# Designing a minibinder against a Prosthecobacter protein

A methionine stands out among the mostly polar and acidic residues of a helical surface on the target, a putative membrane protein from Prosthecobacter. The starting design, a minibinder of 65 residues, laid the first of its two helices across this surface.

Target sequence: MKSYKMITLLAAFASLGFLANSIQAEDAKSTVNSTDESFVKSASQMGIGEVQVASLGVRKGARADVKELAEKMVTAHTALNAEISALAKSKNVAISTVTDPSDTETLKDLENTDTGDNFDKAFLAELESAHKDAIALFEDAAKDSADADVKNLASKALPELRSHLDMIQAAQKK

Starting binder: DDEERERLERELEDAKSELKFNKFRLARLMRRNPDNPDAAAMIARLIAEIERQEDIIEVLIAALS

Folding the sequences together gives this model.
């Protein structure tokens, strides 16, 4: 099984180098299971994109209510991202600080849409899609997380995420 | 030996976490951008990365057996 041997060597090399270099000087390994670690990473990555999308709405929103909603999204998701980052740190979960490539494409599409009704519709549709994804992710964590701090963060964030979705959908109807 | 086993177990857990994270990214990307040609290339790269991660996990499980 030639491919297995190559994959083993690559995985062992990368992991040994990383783990050996971080044993004493940096930190202990993650203190949550792989499901909760995945939640923290996913929530952090999604949150970076959400603030970036919302910031575009502040700049480029045409309707006053769309710009006001965008400002609320920047504030709320910046605060939530700070909570997720603190949780990641407390659990020794490595998180990214750069935009995910899939969010970069969404941001490019929104940036290339001129201010007006088309921008407002595309922006609200993206916010709606993002909040549906976030609610599903946070509902799973609130229900199934084994770590009390992860479960608590998810449970506390859900009412606000649902309120945001209601606001977005109300704006779409106008 | 025992130290190496513990390191491989940590590597296995890290690989499982990365796999779950990338599966979430893939599902989200596919919902948002199903027909975008640039998204199709990103989808293909992410599927390939998931397959490599699954192979790495299989190898790590075998090494720990």

All structures and binding effects described here were computed, and confirming them would take experiments. Each candidate was made from, and compared with, the best design so far, called the template. Mutations always refer to the binder.

## 1. S17W/F24H

The S17W/F24H candidate ranked lower than the template. In the first helix, Ser17 had rested against the target's Ser34 and Glu37, and Phe24 against its Ser42, Met46 and Leu137. The candidate could not be placed reliably, so crowding by tryptophan and poorer packing by histidine were both possible causes.

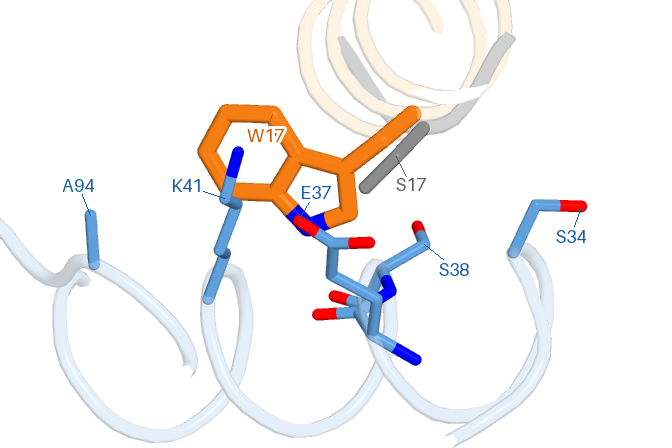
S17W overlaid on the template's pose near target Ser34, Glu37, Ser38 and Lys41, with the old side chain gray, the new one orange and target residues blue. Only one of the repeated predictions is pictured each time, with dashes for its possible hydrogen bonds; the discussion ignores those that don't recur across predictions.

## 2. S17T/R31E/D38A

Together, S17T/R31E/D38A were predicted to impair binding. Binder Arg31 had formed a salt bridge with target Asp133, which glutamate would probably repel. Removing the second helix's Asp38 might have eased repulsion from target Glu105, but no dependable binding mode emerged.

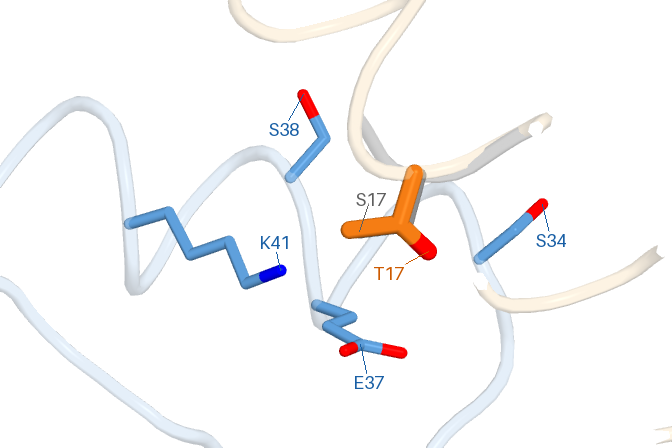
S17T overlaid on the template's pose beside target Ser34 and Glu37.

## 3. N33S

N33S was predicted to be harmless. Asn33, in the binder's loop, had only grazed target Thr106 and Asp109, and serine made no lasting contact. The binder shifted, its Arg28 gaining a salt bridge to target Asp133 while its Lys20 left target Ser38. With no net gain, the template stayed.

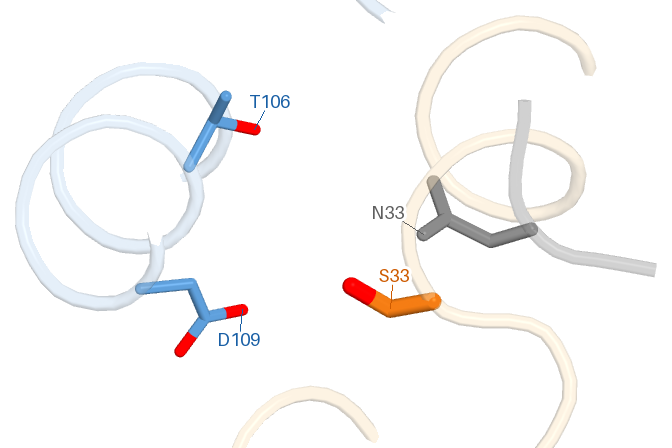
N33S near target Thr106 and Asp109.

## 4. K16M/F24E/E58Y

The predicted effect of K16M/F24E/E58Y was negative. Binder Lys16 had scarcely reached the target and Glu58 had no steady partner, so suspicion fell on position 24, where a carboxylate would suit the target's nonpolar Met46 and Leu137 poorly. The modelled complex was too uncertain to confirm this.

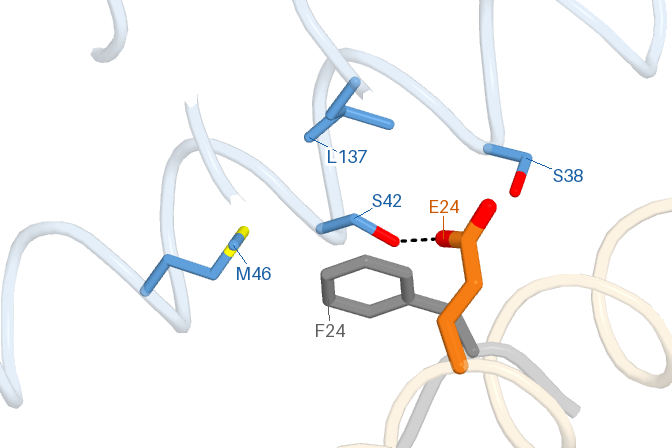
F24E among target Ser38, Ser42, Met46 and Leu137.

## 5. R32H/D38Q

R32H/D38Q ranked about level with the template and was not kept. In the loop, Arg32's salt bridges to target Asp103 and Glu126 gave way to a histidine hydrogen bond with Glu126. Binder Gln38 lay against target Glu105 without the former charge repulsion, so loss and gain may have cancelled.

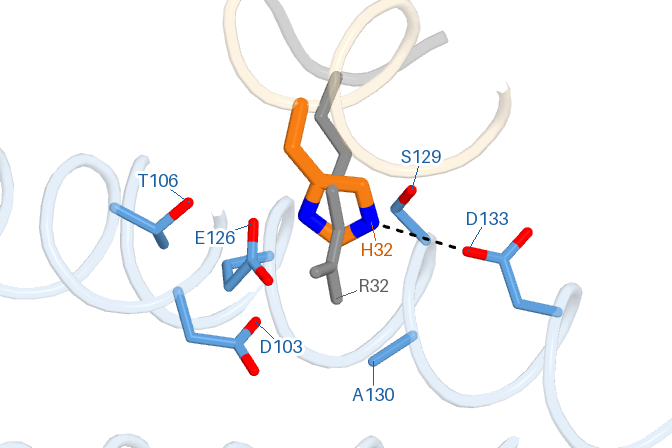
R32H near target Asp103, Thr106 and Glu126.

## 6. E18Q/R31G

E18Q/R31G was predicted to destabilize the complex. Both mutations removed charges that had formed salt bridges, Glu18 with target Lys41 and Arg31 with target Asp133. Glycine might also have loosened the end of the first helix, though the binder's placement was too doubtful to interpret.

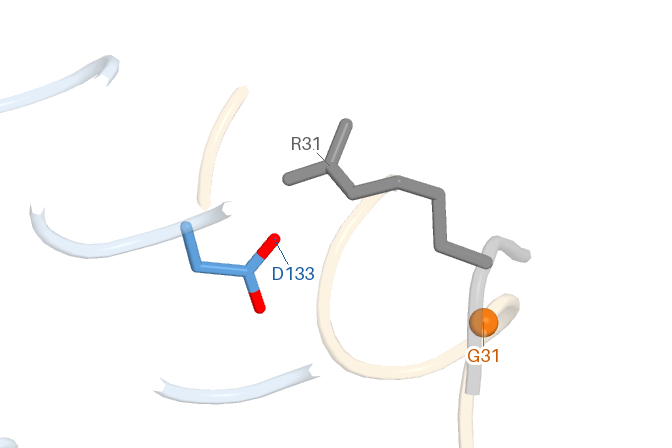
R31G opposite target Asp133.

## 7. S17Y/F21N/F24A

With S17Y/F21N/F24A, the design ranked lower. Binder Phe21 had lain across target Lys41, Ser42 and Gln45, with a backbone hydrogen bond to Ser38. Losing both phenylalanines probably removed much of the packing surface, but the added tyrosine could also have contributed, and no clear docking geometry remained.

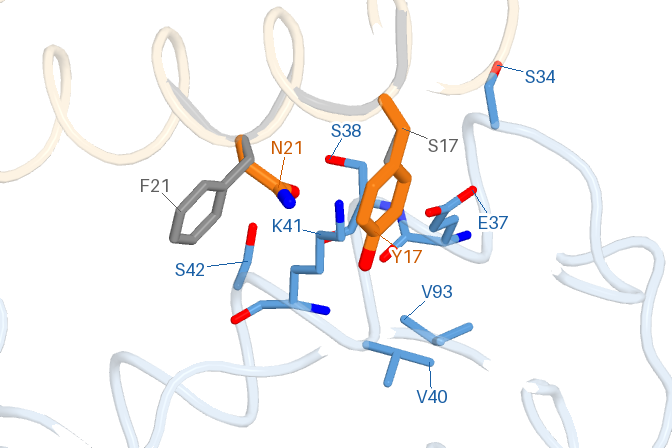
F21N and S17Y overlaid on the template's pose near target Glu37, Ser38, Lys41 and Ser42.

## 8. F24K

On its own, F24K was predicted to be harmful. Replacing the ring that had covered target Ser42, Met46 and Leu137 was enough to leave the binder without a reliable position. A flexible, charged lysine presumably made a poor substitute on this largely nonpolar patch.

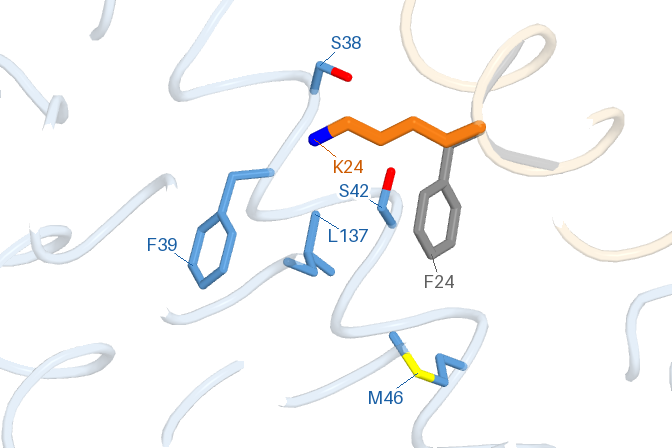
F24K overlaid on the template's pose near target Ser42, Met46 and Leu137.

## 9. E11D/F24Y

E11D/F24Y was predicted to impair binding. Binder Glu11 had merely brushed target Ser15, making position 24 the likelier cause. Tyrosine kept the ring but added a hydroxyl that may have been hard to bury near target Met46 and Leu137. No trustworthy complex was available to check.

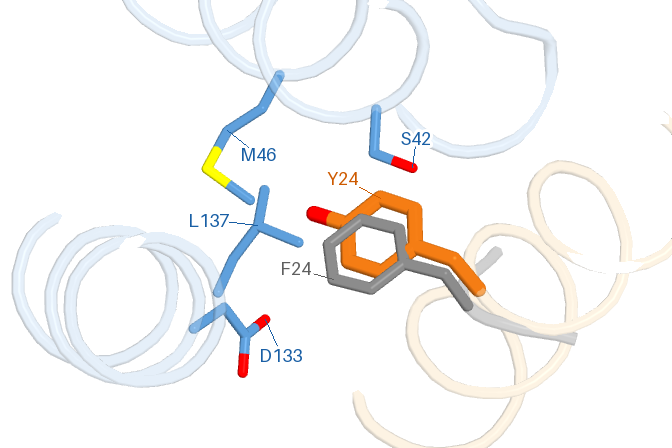
F24Y among target Ser42, Met46, Asp133 and Leu137.

## 10. R10E/E18A/D38E

The predicted effect of R10E/E18A/D38E was neutral, and the template was retained. Binder positions 10 and 18 now had no steady partners, and Glu38 still faced the like charge of target Glu105. As the binder shifted, its Asp14 hydrogen-bonded to target Ser34 and its Lys20 paired with target Asp140, perhaps offsetting the lost bridge to target Lys41.

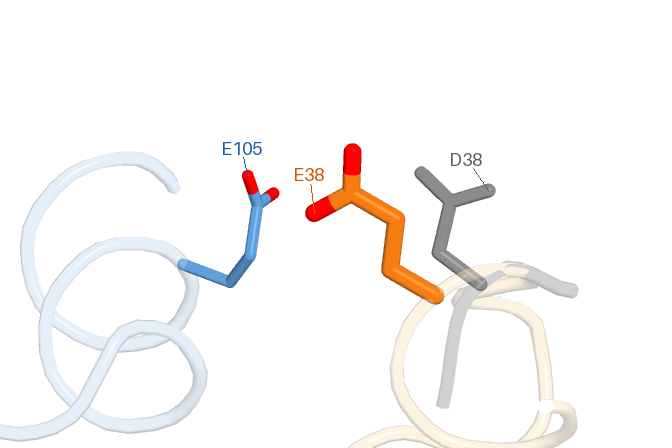
D38E near target Glu105, with the old binder overlaid on the new pose.

## 11. E18R/F24K/R32F

The E18R/F24K/R32F candidate ranked lower. Its new contacts could not be assigned, but F24K alone had already done similar damage. In addition, arginine at position 18 could have repelled target Lys41, and phenylalanine at 32 could not keep the salt bridges to target Asp103 and Glu126.

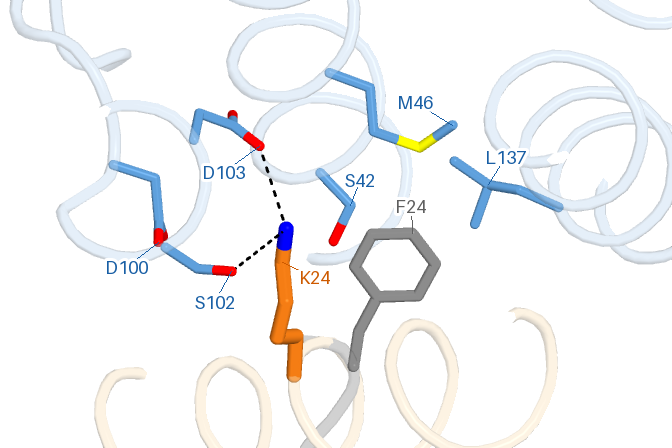
F24K with target Ser42, Met46, Asp103 and Leu137.

## 12. S17F/N36R

S17F/N36R was predicted to leave binding about unchanged and was not carried forward. Binder Phe17 spread over target Ser34, Glu37, Ser38 and Lys41, while the loop's Arg36 formed salt bridges with target Glu105 and Asp109. Binder Glu18 lost its bridge to Lys41. A large residue could therefore fit at 17, but extra contacts did not guarantee a gain.

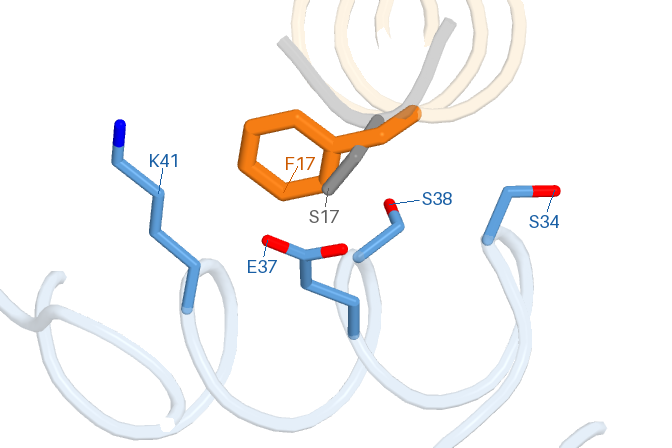
S17F against target Ser34, Glu37, Ser38 and Lys41.

## 13. S17T/M42V

S17T/M42V was predicted to destabilize the complex. Met42, in the second helix, had leaned on target Pro101 and Glu105, which valine might struggle to reach. Both new side chains also branch near the backbone, which helices tend to disfavor. Without a reliable placement, the cause stayed unresolved.

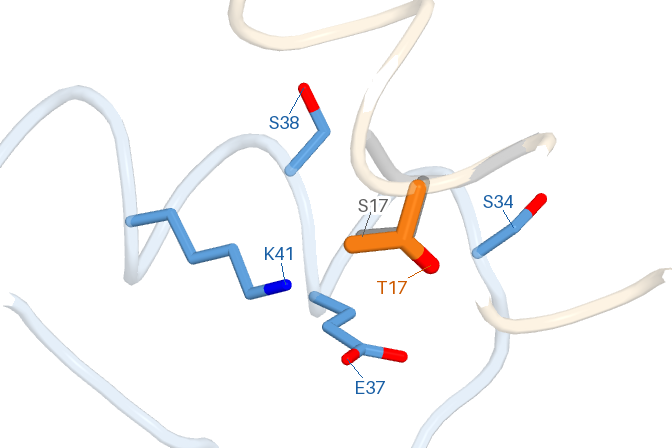
S17T overlaid on the template's pose near target Ser34, Glu37, Ser38 and Lys41.

## 14. E13H

E13H ranked far higher and became the template. In the first helix, Glu13 had hardly touched target Ser34, whereas histidine settled against target Asn33 and Ser34 and hydrogen-bonded to Ser30 and Glu37. The binder shifted, and its Arg28 gained a salt bridge to target Asp133. Exchanging a negative charge for a hydrogen-bonding ring near the acidic Glu37 plausibly explained the gain.

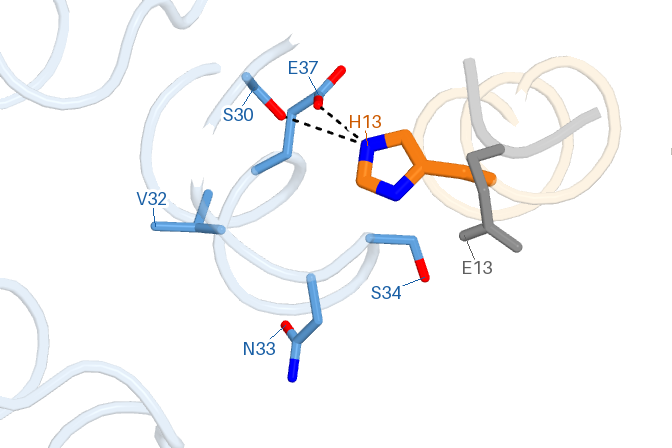
E13H near target Ser30, Asn33, Ser34 and Glu37.

## 15. S17V/F21I/R31K

The predicted effect of S17V/F21I/R31K was strongly negative. Valine lacked the hydroxyl of Ser17, which now hydrogen-bonded to target Glu37, and isoleucine lacked the flat face Phe21 had offered target Lys41, Ser42 and Gln45. Lysine preserved the charge facing target Asp133, with less reach. The binding mode became uncertain, and no single mutation could be blamed.

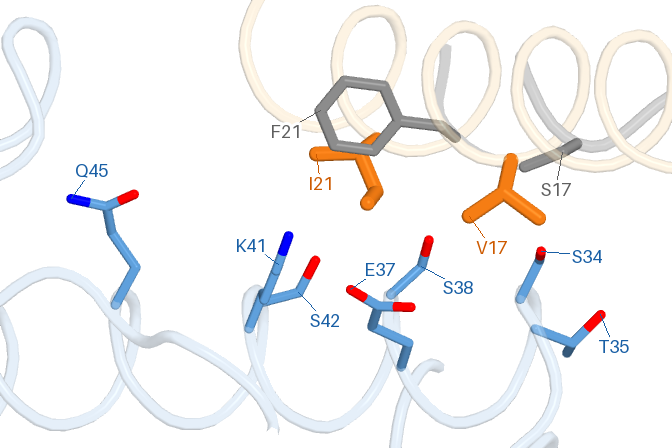
F21I and S17V near target Glu37, Lys41, Ser42 and Gln45.

## 16. L29A/R32K

L29A/R32K was predicted to improve binding, and both mutations joined the template. Binder Ala29 largely withdrew from target Ser102, while Lys32 moved against it and kept the salt bridges to target Asp103 and Glu126. Binder Arg25 also drew against target Asp100. The smaller residues may have let this end seat better, though neither was tested alone.

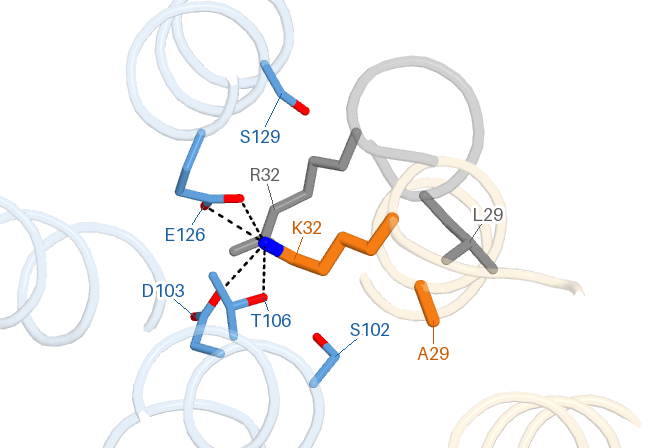
R32K and L29A near target Ser102, Asp103, Thr106 and Glu126.

## 17. K20G/M42I/L60I

K20G/M42I/L60I was predicted to be helpful and was kept. Glycine gave up Lys20's packing against target Thr35 and Ser38, Ile42 held target Pro101 and Ser102 but left Glu105, and position 60 stayed outside the interface. Binder Arg10 gained a salt bridge to target Glu26, although near the like-charged Lys29, and binder Arg28 switched a bridge from target Asp133 to Asp100. These mixed changes did not clearly explain the gain.

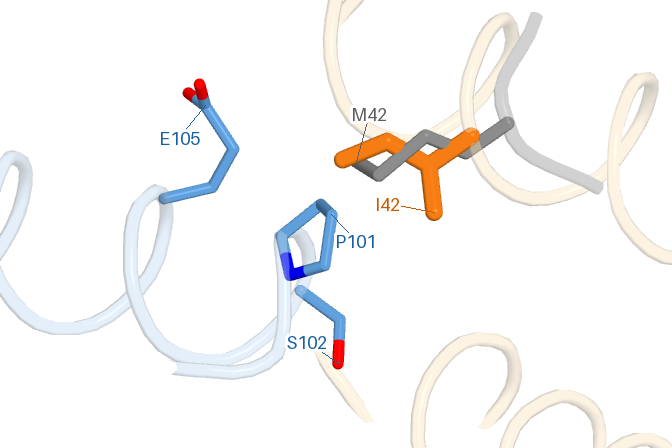
M42I near target Pro101, Ser102 and Glu105.

## The resulting design

The best design carried E13H/K20G/L29A/R32K/M42I/L60I. It ranked far higher than the start, and its interface was predicted with confidence.

Final binder: DDEERERLERELHDAKSELGFNKFRLARAMRKNPDNPDAAAIIARLIAEIERQEDIIEVIIAALS

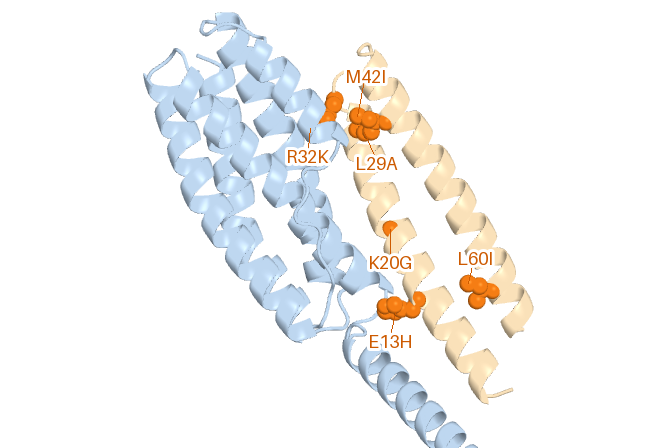
The final complex, with the target pale blue, the binder pale orange and the mutated side chains as orange spheres.

## What this target wants from a binder

The predictions favored a nonpolar aromatic center, with binder Phe24 on target Met46 and Leu137, and binder Phe21 across target Lys41, Ser42 and Gln45. Every candidate replacing either ranked lower, although only F24K was tested alone.

Near target Ser34 and Glu37, they favored hydrogen-bonding side chains, above all histidine at binder position 13. Serine suited position 17 and phenylalanine was tolerated, while threonine and valine appeared only in combinations that ranked lower.

Toward the loop, they favored positive charge, with binder Arg25, Arg28, Arg31 and Lys32 facing the target's acidic Asp100, Asp103, Glu126 and Asp133. Nearby, the binder's nonpolar Ile42 covered target Pro101. Small residues at 20 and 29 belonged to favorable combinations, but their separate effects were unknown.

The predictions argued against polar or charged replacements for Phe24 and, less firmly, against altering Phe21 or Arg31. Adding salt bridges at the edge of the site was no assurance of a higher rank.